# Editing a nanobody against a bacterial aldolase

The surface this nanobody covers is a patch of strands and loops on 2-dehydro-3-deoxyphosphogluconate aldolase from Atopobiaceae, where hydrophobic side chains lie among polar and charged ones.

Target sequence: MAATEEDPKKALGLRLAHVGINGGTPENAEKITKQLGTLLGLGTTELAPSYFVDTYIEIMKGAGRGEKGHIGFHVDDIDAAQKWFEDRGFEFNEESRAKFPDGSTHLIYFKDEIGGFSIHLTVDE

Starting nanobody: QVQLQESGGGLVQAGGSLRLSCAASGNTRNFYDVGWYRQAPGKEREFVAAILGDGSTYYADSVKGRFTISRDNAKNTVYLQMNSLKPEDTAVYYCASGRLRYWGQGTQVTVSS

The two are predicted to dock like this:
């Protein structure tokens, strides 16, 4: 059917990249990180603002974007994906645009939260 | 993969200043969030400062107000300006990126009293 031929999983490479959890405090963030790392059998990394469980889950040491956290979706080409969503009436938070050193976009958030989560696109896997 | 090269270390008297550089080559997409770490003999490596791709900066309490991290994306380089140096700042300084997957070889900073 013509209306379904533009599947975003195929057209954009759309897939889940990672989920962000607001730890609230460094102590709670560390607790959550250890629990998830143990549960899933995955390695963890401590960074200045957050922890990661593998590449899947970021745990913020304080508050992060979004009331409950954030959800990142991979796309192959952010500029093309941004246009695809804008053509469908969705807006982005341009202030949130993060860039690689070469000036290309690493990630960008949608303007509105959904279900208490801030949503972003990224080229991260 | 990204390759990181530190420079700018040396010997300086207490109260002096040094500016460290971390230059990146190769896949600079792995040079998005960059941190400085240091290790003194017989001690564990410790966090010093970080600059994220969005421009946010973070500092260890022991260096706040004395050290400033910055970046020049045109040169693929991150800097650590170290002022009011103390003997306690003596260490090998490393830059790291890629969520700590990539490290430079380090540069020695020695602060004499």
């Amino acid at each position: 059917m013509a209306a379904t031929e533009e599947d975003p999983k195929k057209a954009l490479g759309l897939r889940l990249a990672h989920v962000g959890i607001n730890g609230g405090t460094p102590e709670n963030a560390e607790k959550i990180t250890k629990q998830l790392g143990t549960l899933l059998g995955l390695g963890t990394t401590e960074l200045a603002p957050s922890y990661f469980v593998d590449t899947y889950i970021e745990i913020m040491k304080g508050a992060g974007r979004g009331e409950k956290g954030h959800i990142g979706f991979h796309v192959d080409d952010i500029d093309a994906a941004q246009k695809w969503f804008e053509d469908r009436g969705f807006e982005f938070n341009e202030e949130s645009r993060a860039k690689f050193p070469d000036g290309s976009t690493h990630l960008i958030y949608f303007k509105d939260e959904i279900g208490g989560f801030s949503i972003h696109l990224t080229v991260d896997e | 993969q990204v390759q990181l090269q530190e420079s700018g270390g040396g010997l300086v008297q207490a109260g002096g200043s040094l500016r460290l550089s971390c230059a990146a080559s190769g896949n600079t997409r792995n040079f998005y969030d960059v941190g400085w770490y240091r290790q003194a003999p017989g001690k564990e490596r410790e966090f010093v400062a970080a600059i994220l791709g969005d421009g946010s900066t973070y500092y260890a309490d022991s260096v706040k107000g004395r050290f400033t991290i910055s970046r020049d994306n045109a040169k693929n380089t991150v800097y650590l300006q170290m002022n009011s140096l103390k003997p306690e700042d003596t260490a090998v300084y490393y830059c790291a990126s890629g969520r700590l997957r990539y490290w430079g070889q380090g540069t020695q900073v020695t602060v004499s009293s």

All structures and outcomes here come from computer prediction, not from measurement. Numbering runs sequentially along each chain, without an antibody scheme.

At the start, the binder's CDR1 loop covers target A98 to P101, S104 and H106. CDR2 lies against target A48 and P49, while CDR3 reaches target T45, L47, F52 and D124. Each design edits the best binder so far, called the template, and is compared with it.

## R29V and Y32P

Once R29V and Y32P are made, the predicted interaction is severely undermined. In the template's CDR1, R29 rests on target F100 and hydrogen-bonds to target S104, while Y32 covers target A98, K99, F100 and H106. The variant has no reliable placement. Lost reach or a proline-distorted loop could be responsible.

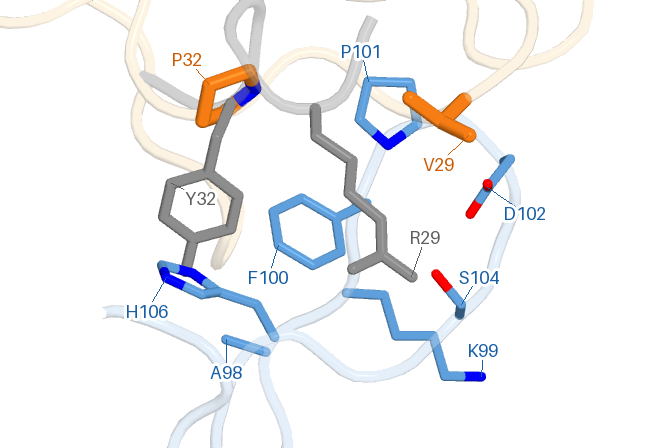
Y32P and R29V overlaid on the template's pose near target F100, S104 and H106, with old side chains gray, new ones orange and target residues blue. The close-ups each come from a single predicted structure, whose polar contacts are dashed; a bond that most other predictions lack is treated as absent in the text.

## R29Q and L100D

If R29Q and L100D are made, binding is likely to be far poorer. The model cannot settle on a pose. CDR3's L100 normally sits against target T45 and L47, where a charge is plausibly unwelcome, though losing the arginine may also matter.

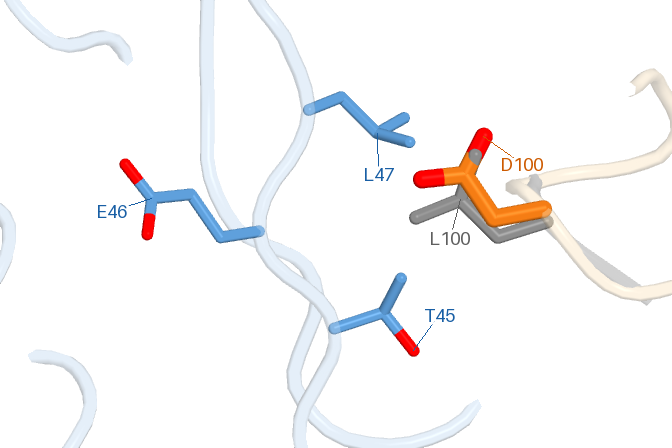
L100D overlaid on the template's pose beside target T45, E46 and L47.

## F31M and Y32N

Computationally, the binder carrying F31M and Y32N binds comparably to the template, which stays unchanged. Methionine takes over the contact with target P101. Asparagine covers less than tyrosine but still meets target F100 and hydrogen-bonds to target H106, so neither aromatic ring seems essential.

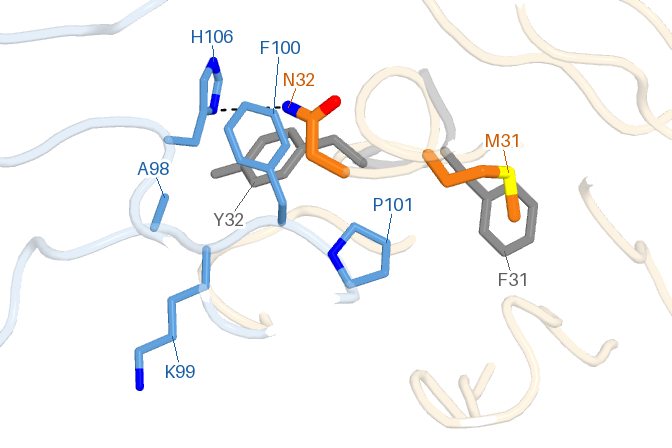
Y32N and F31M near target F100, P101 and H106.

## Y32A and S56T

The Y32A and S56T variant versus the template: the variant is predicted to bind tighter. A32 touches only target F100, and CDR2 position 56 makes no lasting contact before or after. However, binder G53 gains a backbone-to-backbone hydrogen bond with target K99. Removing the tyrosine may let CDR2 approach, although neither edit is tested alone. Both enter the template.

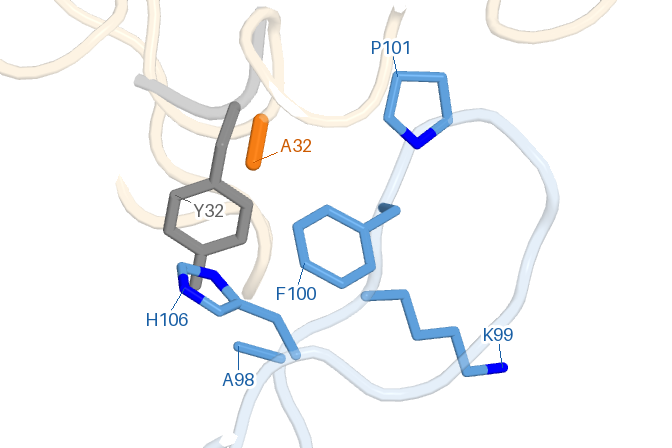
Y32A near target A98, K99, F100 and H106.

## F31V and R99L

Introduce F31V and R99L and what you get is a steep decline in predicted binding, with no dependable pose. In the template, F31 meets target P101, and CDR3's R99 lies along target L47 and F52 while forming a salt bridge with target D124. Leucine cannot supply that charge, a likely cause given that position 31 has already tolerated methionine.

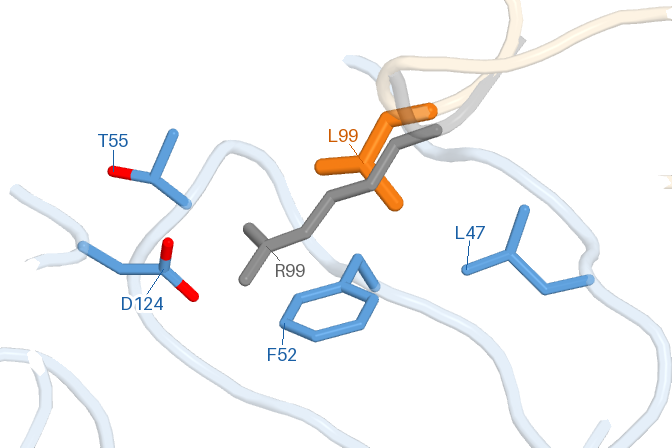
R99L overlaid on the template's pose near target L47, F52 and D124.

## A32H and G53E

The A32H and G53E variant is expected to bind much worse. Its placement is uncertain. Both edits enlarge small residues, A32 against target F100 and G53 bonded to target K99, so crowding is a reasonable explanation.

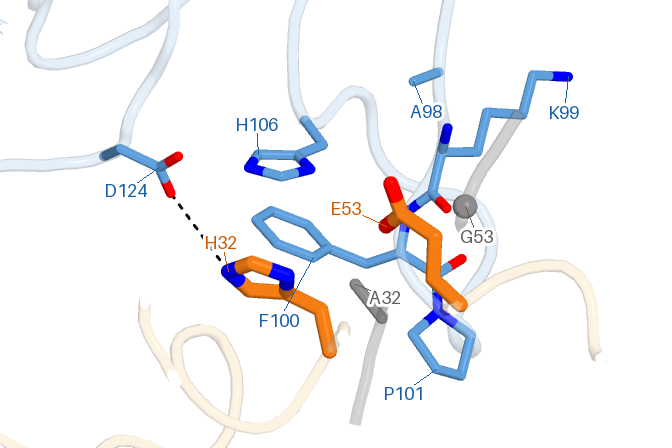
A32H and G53E near target K99, F100 and H106.

## L52F and R99T

Once L52F and R99T are made, the modelled interaction is greatly weakened, and no clear pose emerges. CDR2's L52 only grazes target P49 in the template. The more obvious loss is at binder position 99, where threonine lacks the length and charge to pair with target D124.

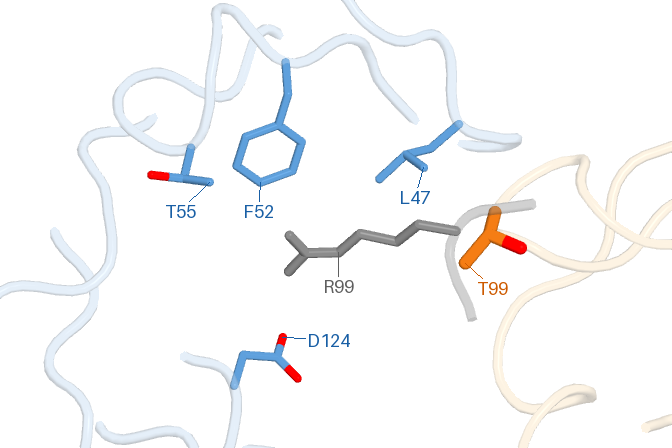
R99T near target L47, F52 and D124.

## Y58F and R99M

If Y58F and R99M are made, binding is expected to be much poorer. Phenylalanine retains the CDR2 ring that lies on target A48 and P49, and methionine retains much of arginine's length. The pose is nonetheless unreliable, which suggests the missing charge matters, though the lost hydroxyl could contribute.

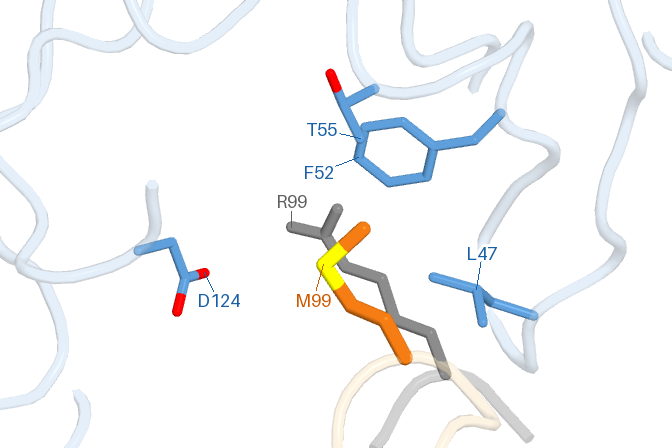
R99M beside target L47, F52 and D124.

## L52Y and R99M

Computationally, the binder carrying L52Y and R99M compares very unfavorably with the template. It cannot be placed with confidence. The design adds bulk near target P49 and again removes the partner of target D124, and these effects cannot be separated.

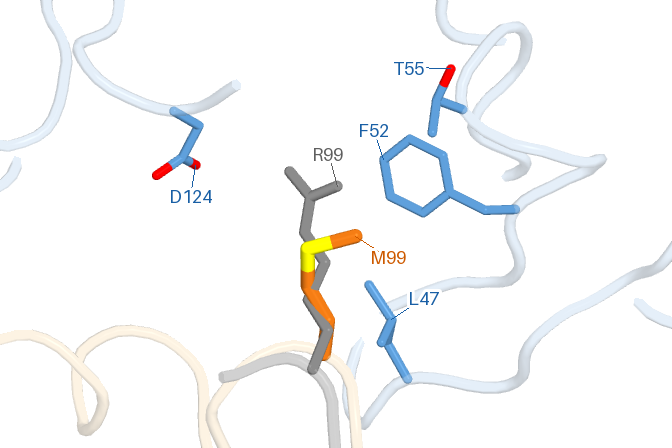
R99M with target L47, F52, T55 and D124.

## D33Y and G53S

Set the D33Y and G53S variant against the template, and the variant binds tighter in the prediction. CDR1's D33 has no consistent contact, whereas Y33 lies across target L47, A48 and P49 and hydrogen-bonds to the backbone of that alanine. A ring with a polar tip seems well suited to this nonpolar stretch with exposed backbone.

Binder S53, like the glycine before it, bonds to the backbone of target K99. Binder F31, A32 and D54 lose their packing against target P101, F100 and A98, respectively. Both edits are carried forward.

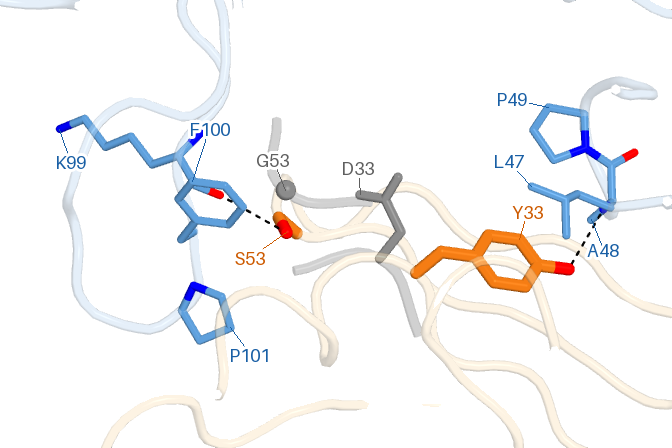
D33Y and G53S near target L47, A48, P49 and K99.

## Y33T and L100G

Introduce Y33T and L100G and predicted binding drops sharply, leaving no trustworthy pose. Both original side chains touch target L47, so shrinking them probably uncovers much of the hydrophobic surface around it.

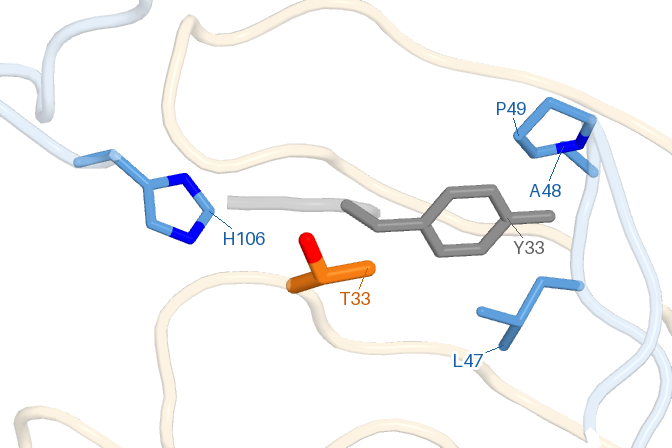
Y33T near target L47, A48 and P49.

## T28I and F31G

The T28I and F31G variant probably binds better, according to the model. In CDR1, T28 only brushes target P101, while I28 settles against target P101 and D102, plausibly because its hydrocarbon suits the proline ring. Position 31 stays marginal.

Binder R29 gains contact with target V123, and A32 returns to target F100. Binder S53 gives up a hydrogen bond to the backbone of target K99 but gains packing against target A98. Both edits join the template and share the credit.

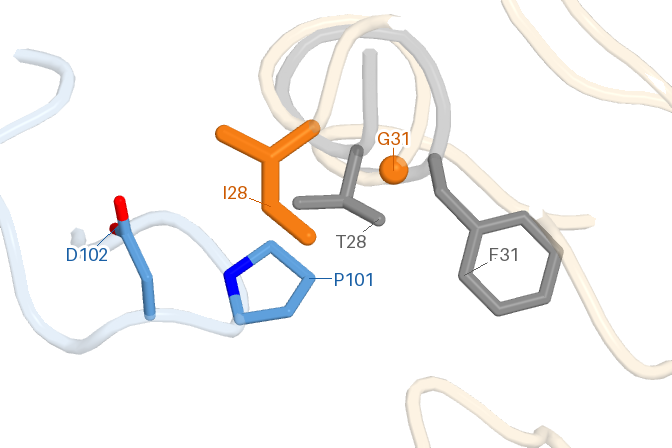
T28I and F31G beside target P101 and D102.

## Y33I and R99V

Once Y33I and R99V are made, the computed interaction is badly undermined, and the pose is unresolved. Both replacements are hydrophobic, but isoleucine cannot reproduce the tyrosine's hydrogen bond to target A48, nor valine the salt bridge to target D124.

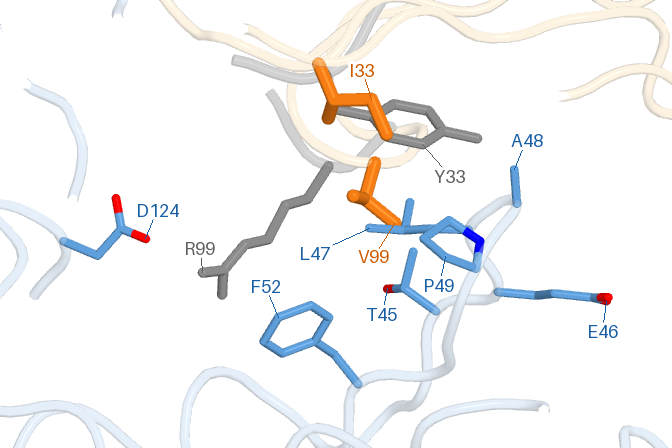
R99V and Y33I overlaid on the template's pose near target L47, A48, F52 and D124.

## G31W and L100N

If G31W and L100N are made, binding is predicted to be poorer. W31 gains packing against target P101, while N100 trades leucine's contacts with target T45 and L47 for a hydrogen bond to the backbone of target E46. Binder A32 and S53 also lose their packing against target F100 and A98, respectively. The new contacts apparently do not repay these losses.

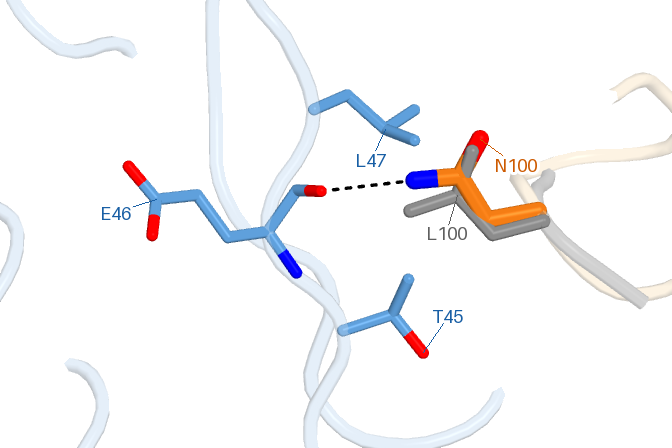
L100N beside target T45, E46 and L47.

## L52Y and L100N

Computationally, the binder carrying L52Y and L100N binds far less favorably than the template, with no convincing placement. L52 now sits against target P49 in the template. Since L100N retains a pose when paired with G31W, the tyrosine may add a clash here.

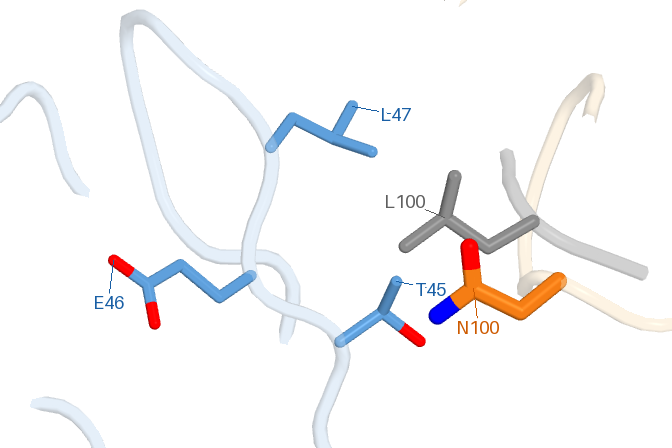
L100N overlaid on the template's pose near target T45, E46 and L47.

## R29G and Y58L

The R29G and Y58L variant versus the template: the variant is predicted to bind much more weakly. Glycine removes the side chain touching target F100 and V123, and leucine replaces the flat ring over target A48 and P49. Without a reliable pose, either loss could be the cause.

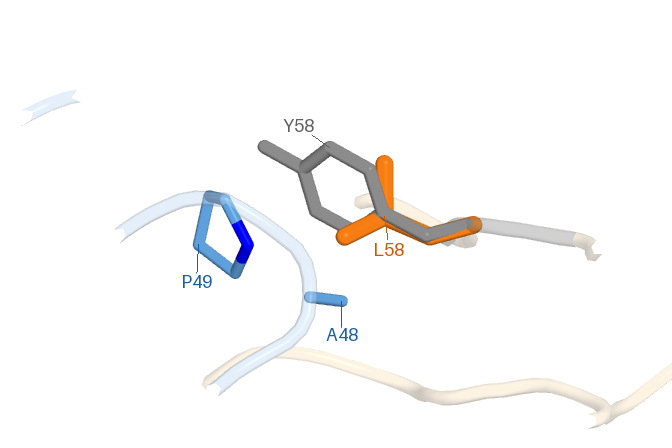
Y58L overlaid on the template's pose beside target A48 and P49.

## I28Y and Y33I

Introduce I28Y and Y33I and the result is a large fall in expected binding, with the pose in doubt. Tyrosine may fit poorly against target P101 and D102, while I33 lacks the ring and hydroxyl that suit target L47 and A48.

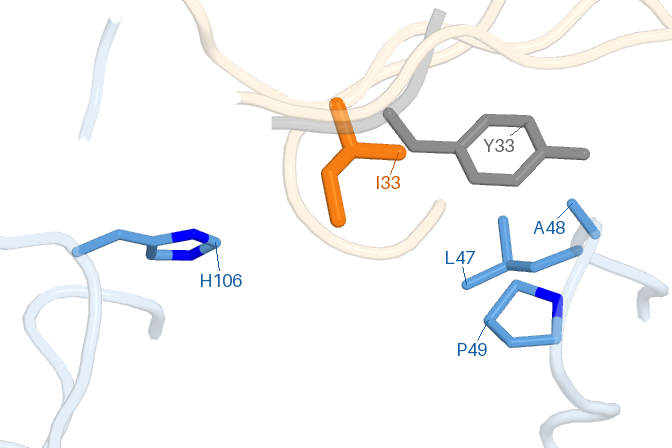
Y33I near target L47, A48 and P49.

## What this target wants

The best design carries T28I, F31G, Y32A, D33Y, G53S and S56T. It is predicted to bind far better than the start, with a confidently modelled interface.

Final nanobody: QVQLQESGGGLVQAGGSLRLSCAASGNIRNGAYVGWYRQAPGKEREFVAAILSDGTTYYADSVKGRFTISRDNAKNTVYLQMNSLKPEDTAVYYCASGRLRYWGQGTQVTVSS

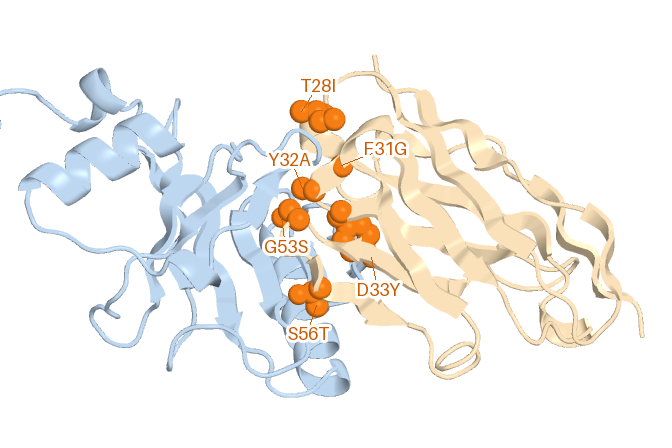
The final complex, with the target pale blue, the binder pale orange and side chains that differ from the start as orange spheres.

The predictions favor nonpolar cover for target T45, L47, A48 and P49, supplied by binder Y33, L52, Y58, L100 and framework F47, with Y33 also bonding to the target backbone. They favor arginine at binder position 99, against target F52 and paired with target D124. Every design replacing it fares far worse.

Around target A98 to D102, they favor a hydrophobic I28, a long R29 and small residues at binder positions 32 and 53. In the final model, A32 and S53 both touch target H106, and S53 hydrogen-bonds to that histidine and, backbone to backbone, to target K99. Binder position 31 needs no large side chain.

Because the edits come in pairs, these individual preferences are inferences. With that caution, the predictions argue against neutralizing binder position 99, removing the rings at 33 or 58, shortening 29, putting an aromatic at 52, crowding 32 and 53 together, or placing glycine or a polar residue at 100.